# Side-chain swaps in a nanobody designed against an anti-sigma factor antagonist

The target is an anti-sigma factor antagonist from Desulfovibrionaceae.

Target sequence: MENLTIKRLGGALLLKYAGEITLEMTADLKRRLEAELGEGEGQVRAVVIDLSAVPFMDSSGIGFLVSCNTRMKSSGKAFYLYQLSPAVEKTLGLVQLLGFFSVLPDETALTGVCE

Starting nanobody, numbered sequentially: QVQLVESGGGLVQPGGSLRLSCAASGSGFGLFDHGWYRQAPGKQRELVAHINHAGSTYYADSVKGRFTISRDNAKNTVYLQMNSLKPEDTAVYYCNEGVGGYDDDGFFDDIFILSWGQGTQVTVSS

All structures and binding changes here are computational predictions, not experimental observations.

Mutant 1. G98N replaces a CDR3 glycine that only grazes target S59. Predicted affinity is lower, and the starting design remains the running best. The mutant has no reliably modelled pose, so its contacts cannot explain the loss.

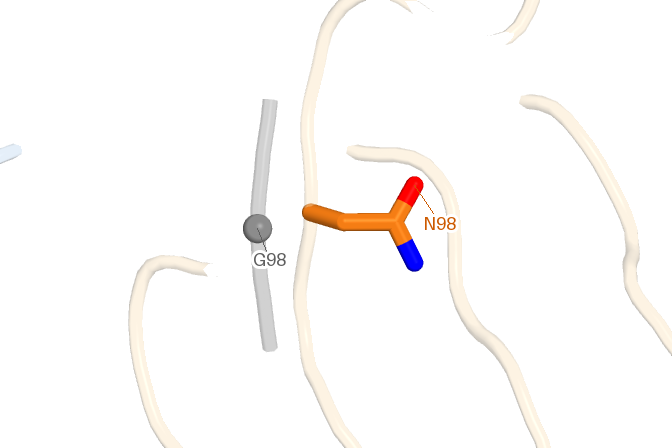
G98N, with no target residue near enough to draw; close-ups show old side chains in gray, new ones in orange and target residues in blue. Each close-up shows one of several predicted models, with close polar atoms joined by dashes; only those that persist from model to model count as bonds in the text.

Mutant 2. G101I changes a CDR3 glycine that has no stable contact with the target. Predicted affinity is higher, and this becomes the running best. I101 packs on target G63, although binder G100 loses its backbone hydrogen bonds to target S59. A helical glycine leaves room on the surface, which the branched hydrophobic side chain probably fills.

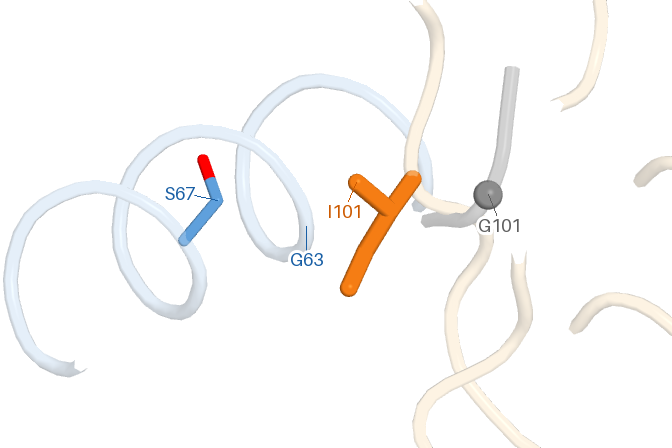
G101I with target G63 and S67.

Mutant 3. H53F and D104Q are made together. In CDR2, H53 hydrogen-bonds to target D58 and packs on D58 and S59. In CDR3, D104 forms a salt bridge with target K30, packs on R31 and makes a backbone hydrogen bond to it. Predicted affinity is much higher, and both swaps are carried forward. F53 gives up the hydrogen bond but extends its packing to target S60. Q104 keeps the backbone bond and lies against target K30, R31 and E34, while binder Y102 gains a backbone hydrogen bond to K30. Broader packing may outweigh the lost polar contacts, but neither swap can be credited alone.

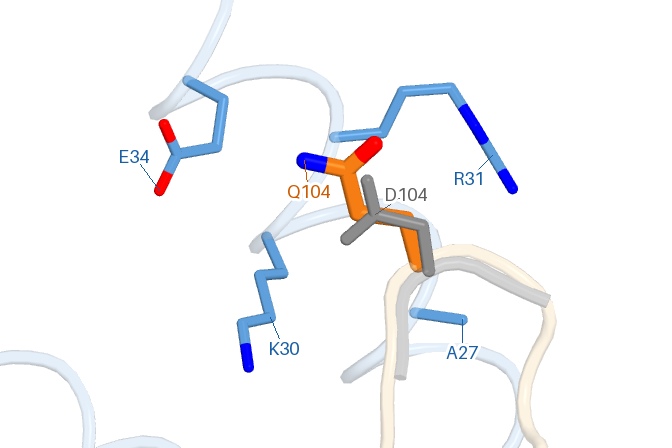
D104Q with target A27, K30, R31 and E34.

Mutant 4. D105P alters a CDR3 aspartate in light contact with target A27 and R31. The swap is rejected, with much lower predicted affinity. P105 meets target E24, and binder D103 gains a salt bridge with target K30. However, binder Y102 and Q104 lose their backbone hydrogen bonds, and Q104 no longer packs on K30. Proline's restricted backbone probably pulls this stretch of loop out of position.

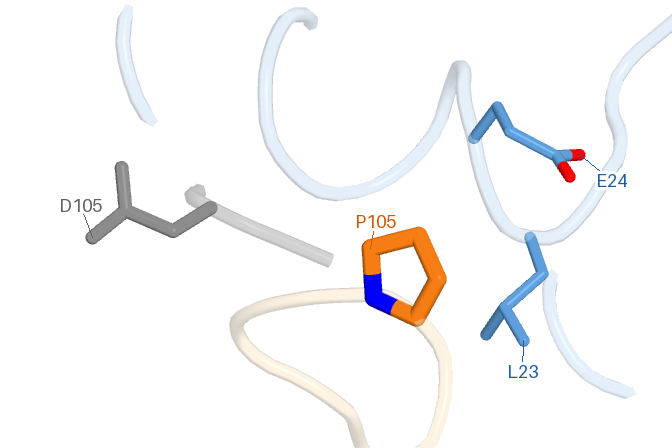
D105P with target L23 and E24, the old binder overlaid on the new pose.

Mutant 5. G100P and G106R replace CDR3 glycines, the first brushing target S59, S60 and G63, the second target L23 and A27. Predicted affinity is far lower, and neither is kept. P100 packs on target S59, while R106 finds no stable partner. Binder I101 comes away from target G63 and S67, and binder Y102 loses its bond to target K30. The loop may need glycine's flexibility at either position or both.

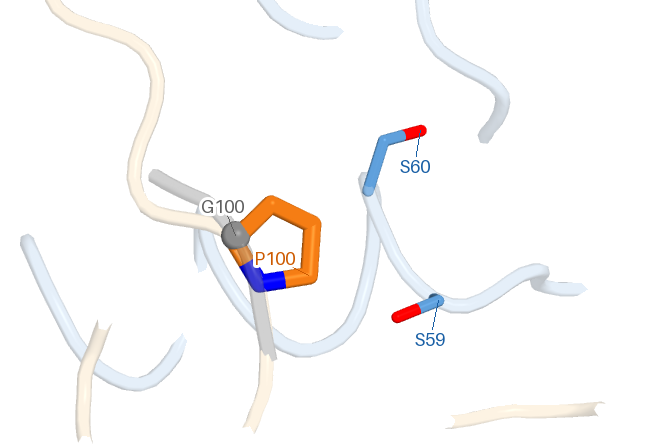
G100P with target S59 and S60.

Mutant 6. F32I changes a CDR1 residue resting on target V95. Higher predicted affinity makes this the running best. I32 still packs on V95, binder D33 regains a hydrogen bond to target S59, and binder V99 again packs on target G63. Binder L31 loses a backbone bond to S59, and binder F53 leaves target S60. The smaller hydrophobic side chain may let its neighbours settle better, though the contact changes are mixed.

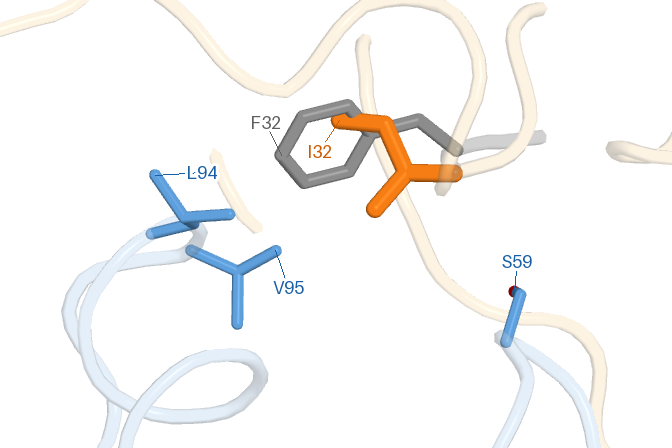
F32I with target S59, L94 and V95.

Mutant 7. F112Y adds a hydroxyl to a CDR3 ring that sits against target V66 and F100. Predicted affinity is essentially unchanged, so the running best stands. Y112 retains V66 but not F100, and binder I32 loses contact with target V95. The site appears to tolerate a more polar ring without benefiting from it.

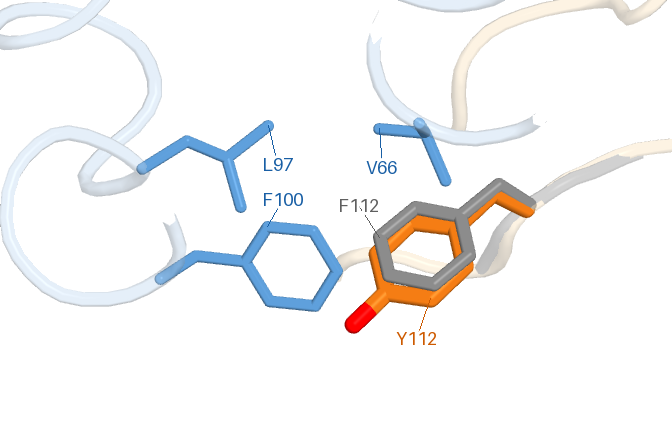
F112Y with target V66, L97 and F100.

Mutant 8. G100E and I101V alter adjacent CDR3 residues. The glycine skims target S59, S60 and G63, and the isoleucine packs on target G63 and S67. The pair has much lower predicted affinity and is discarded. E100 makes only marginal contact, V101 reaches G63 but not S67, and binder Y102 leaves target S60. An unpartnered charge, a shortened hydrophobic side chain or both could be responsible.

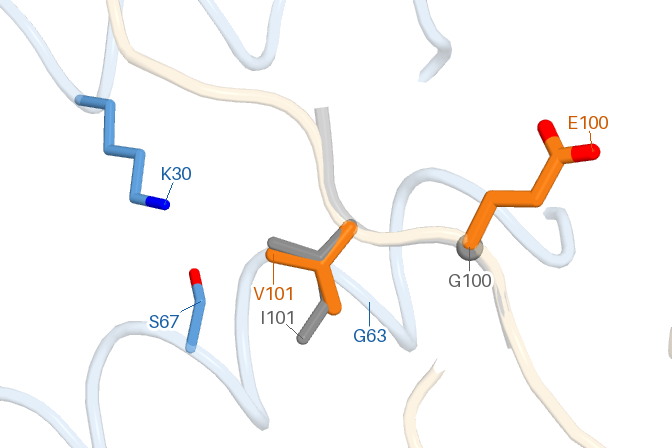
G100E and I101V with target K30, G63 and S67.

Mutant 9. S27H in CDR1 accompanies G106R in CDR3. The serine lightly touches target L94, and the glycine target L23 and A27. Predicted affinity is much lower, and both are dropped. H27 packs on L94, but R106 only grazes L23. Binder Y102 loses its bond to target K30, and binder Q104 stops packing on target K30 and R31. Mutant 5 also carries G106R and loses the Y102 bond, which suggests that arginine disturbs the loop, although it is never tested alone.

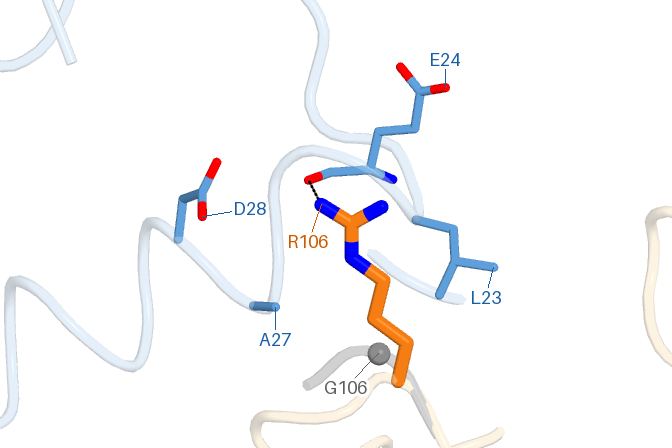
G106R with target L23, E24, A27 and D28.

Mutant 10. Y102F removes the hydroxyl from a CDR3 residue that packs on target L23 and S60 and makes a backbone hydrogen bond to target K30. Predicted affinity is lower, so tyrosine stays. F102 preserves these contacts, while binder F53 loses its packing on target S59. The contacts do not clearly explain why the hydroxyl matters.

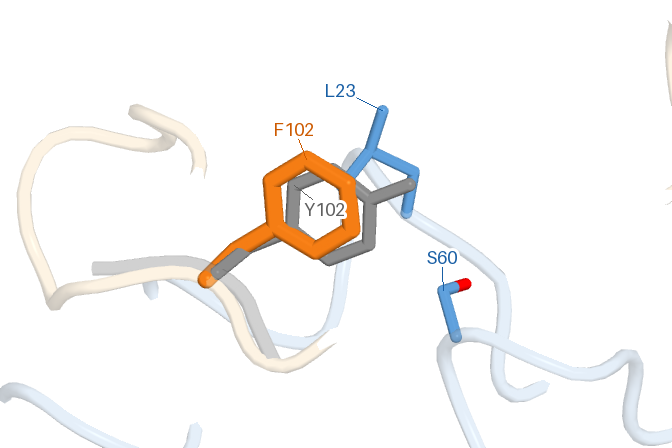
Y102F with target L23 and S60.

Mutant 11. G100L and L114Y enlarge CDR3 residues, a glycine just touching target S59, S60 and G63 and a leucine lying on target L97. Neither is retained, as predicted affinity is far lower. L100 gains no firm packing, and Y114 still rests on L97, so the contacts offer no explanation. Mutants 5 and 8 also replace binder G100 and fare similarly, hinting that the loop needs glycine there.

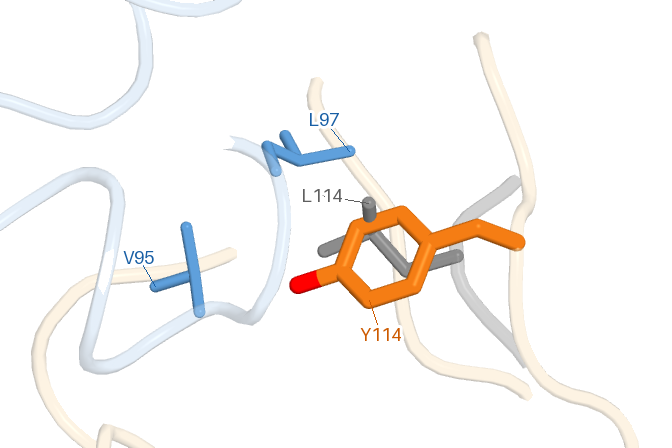
L114Y with target V95 and L97.

Mutant 12. Q104G removes the side chain of a CDR3 residue that packs on target K30 and R31 and makes a backbone hydrogen bond to R31. Predicted affinity is lower, and glutamine is kept. G104 merely brushes target A27. Binder D103 gains a salt bridge with target K30, and binder L31 a backbone hydrogen bond with target S59, but these evidently do not compensate. Glutamine probably helps by lying along the long lysine and arginine side chains.

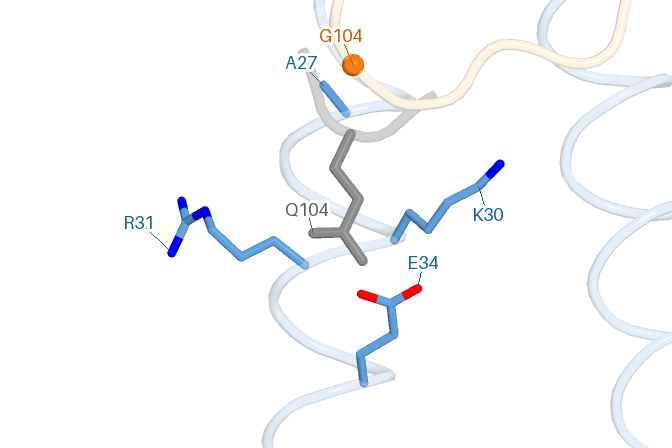
Q104G with target A27, K30, R31 and E34.

Mutant 13. I101G and Q104G strip the CDR3 side chains that meet target G63 and S67, and target K30 and R31, respectively. Predicted affinity is much lower, and the running best is unchanged. Neither glycine holds a stable contact, and binder Y102 loses target L23, K30 and S60, although binder S27 gains a hydrogen bond to the backbone of target L94. The loss exceeds that of Q104G alone, consistent with I101 helping to anchor the loop.

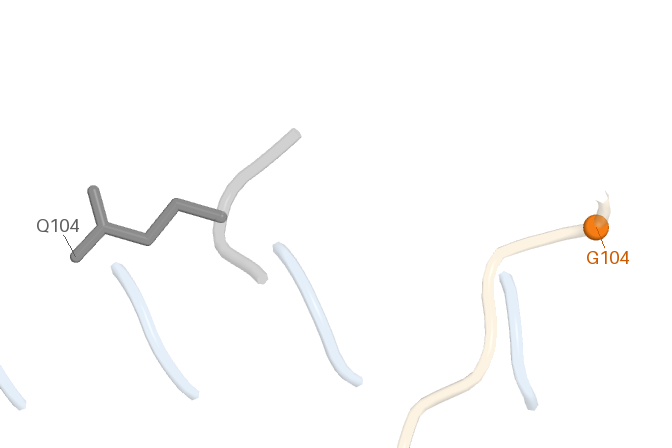
Q104G, with the old binder overlaid on the new pose and no target residue near enough to draw.

Mutant 14. D33N changes a CDR1 aspartate hydrogen-bonded to target S59, and G106P a CDR3 glycine grazing target L23 and A27. With far lower predicted affinity, the pair is set aside. N33 keeps the hydrogen bond, P106 has no stable contact, and the pose shifts. Binder I101 moves from target G63 and S67 to L23, which binder Y102 no longer contacts. Proline may distort the loop, but the lost charge at binder position 33 could also contribute.

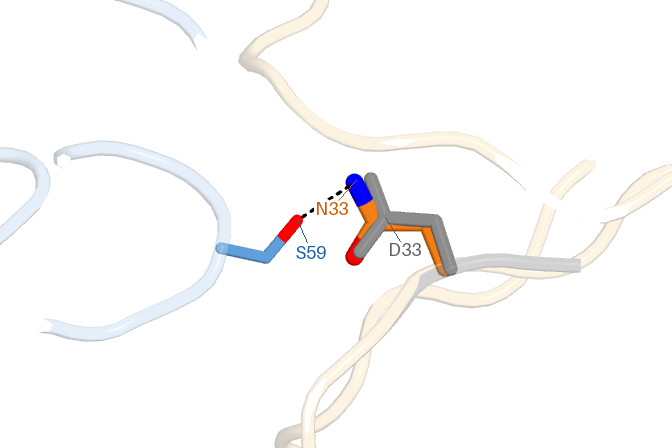
D33N with target S59.

Mutant 15. L31G removes a CDR1 side chain resting on target L94. Predicted affinity is about the same, and the swap is not adopted. G31 only skims target S59, and binder I32 loses target V95. Meanwhile binder L114 picks up V95 and binder F112 reaches target L97, so redistributed hydrophobic packing may offset the loss.

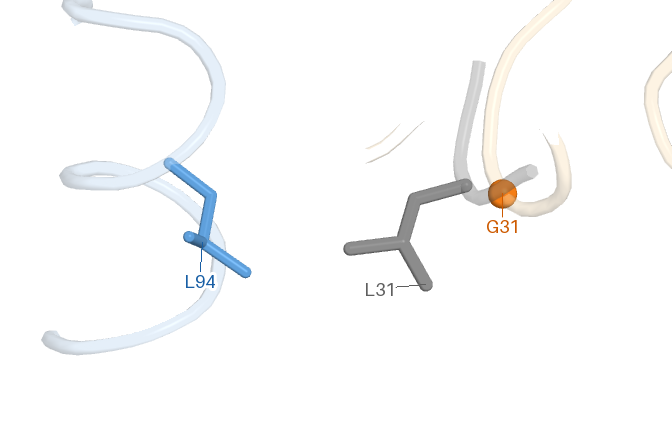
L31G with target L94.

Mutant 16. G98T and L114I alter a CDR3 glycine in slight contact with target S59 and a CDR3 leucine packed on target L97. There is no clear change in predicted affinity, and the running best stands. Both new residues keep the old contacts, and binder L31 adds target V95. Isoleucine appears to substitute adequately, and the tolerance of threonine suggests that binder position 98 does not strictly require glycine.

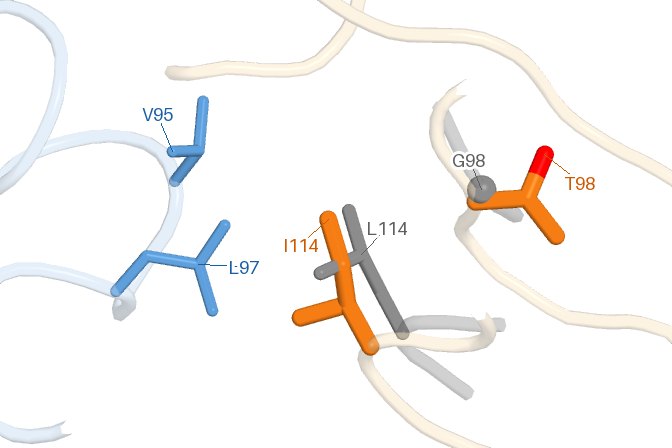
L114I and G98T with target V95 and L97.

Mutant 17. F112L replaces the CDR3 ring on target V66 and F100 with an aliphatic side chain. Predicted affinity is lower, so phenylalanine remains. L112 packs on target V66 and L97 instead, and binder F53 regains target S60, but binder V99 loses target G63 and binder I101 loses target S67. Since tyrosine is tolerated despite also losing target F100, a ring's bulk may matter more than that particular contact.

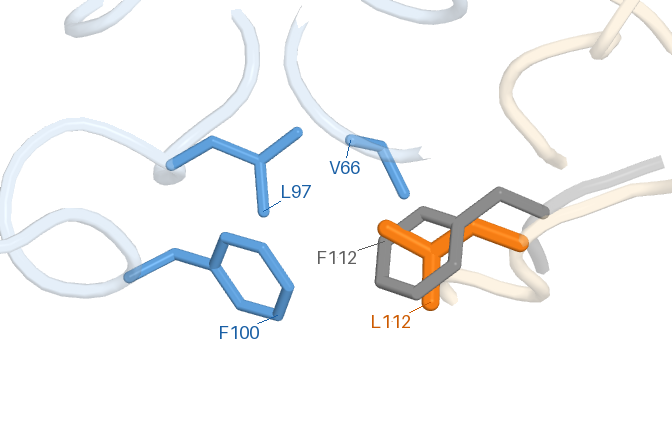
F112L with target V66, L97 and F100.

The overall best is mutant 6, carrying F32I, H53F, G101I and D104Q. Its modelled interface is confident, and its predicted affinity is much higher than that of the starting design.

Final sequence: QVQLVESGGGLVQPGGSLRLSCAASGSGFGLIDHGWYRQAPGKQRELVAHINFAGSTYYADSVKGRFTISRDNAKNTVYLQMNSLKPEDTAVYYCNEGVGIYDQDGFFDDIFILSWGQGTQVTVSS

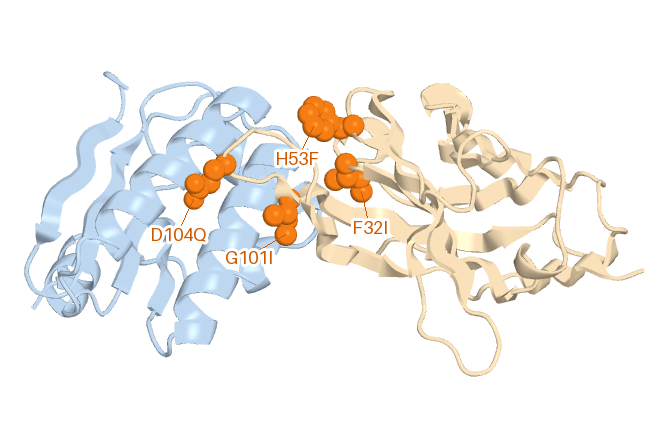
The whole final complex, with the target in pale blue, the binder in pale orange and side chains that differ from the start as orange spheres.

The predictions favor hydrophobic coverage of the target's helices. Binder V99 covers target I62 and G63, and isoleucine at binder 101 spans target G63 and S67. Target V66 and F100 are best met by an aromatic ring at binder 112. Aliphatic residues at binder 32 and 114 suit target V95 and L97, while binder L31, on target L94, appears dispensable. Around target D58 to S60, the favored design uses binder F53 for packing and D33 for a hydrogen bond. On the helix bearing target L23, K30 and R31, tyrosine at binder 102 and glutamine at 104 combine packing with backbone hydrogen bonds, and a salt bridge to K30 is not required.

The predictions disfavor asparagine at binder 98, proline at 105, phenylalanine at 102, leucine at 112 and glycine at 101 or 104. They also favor keeping binder G100 and G106: every mutant replacing either has much lower predicted affinity, though each carries a second swap.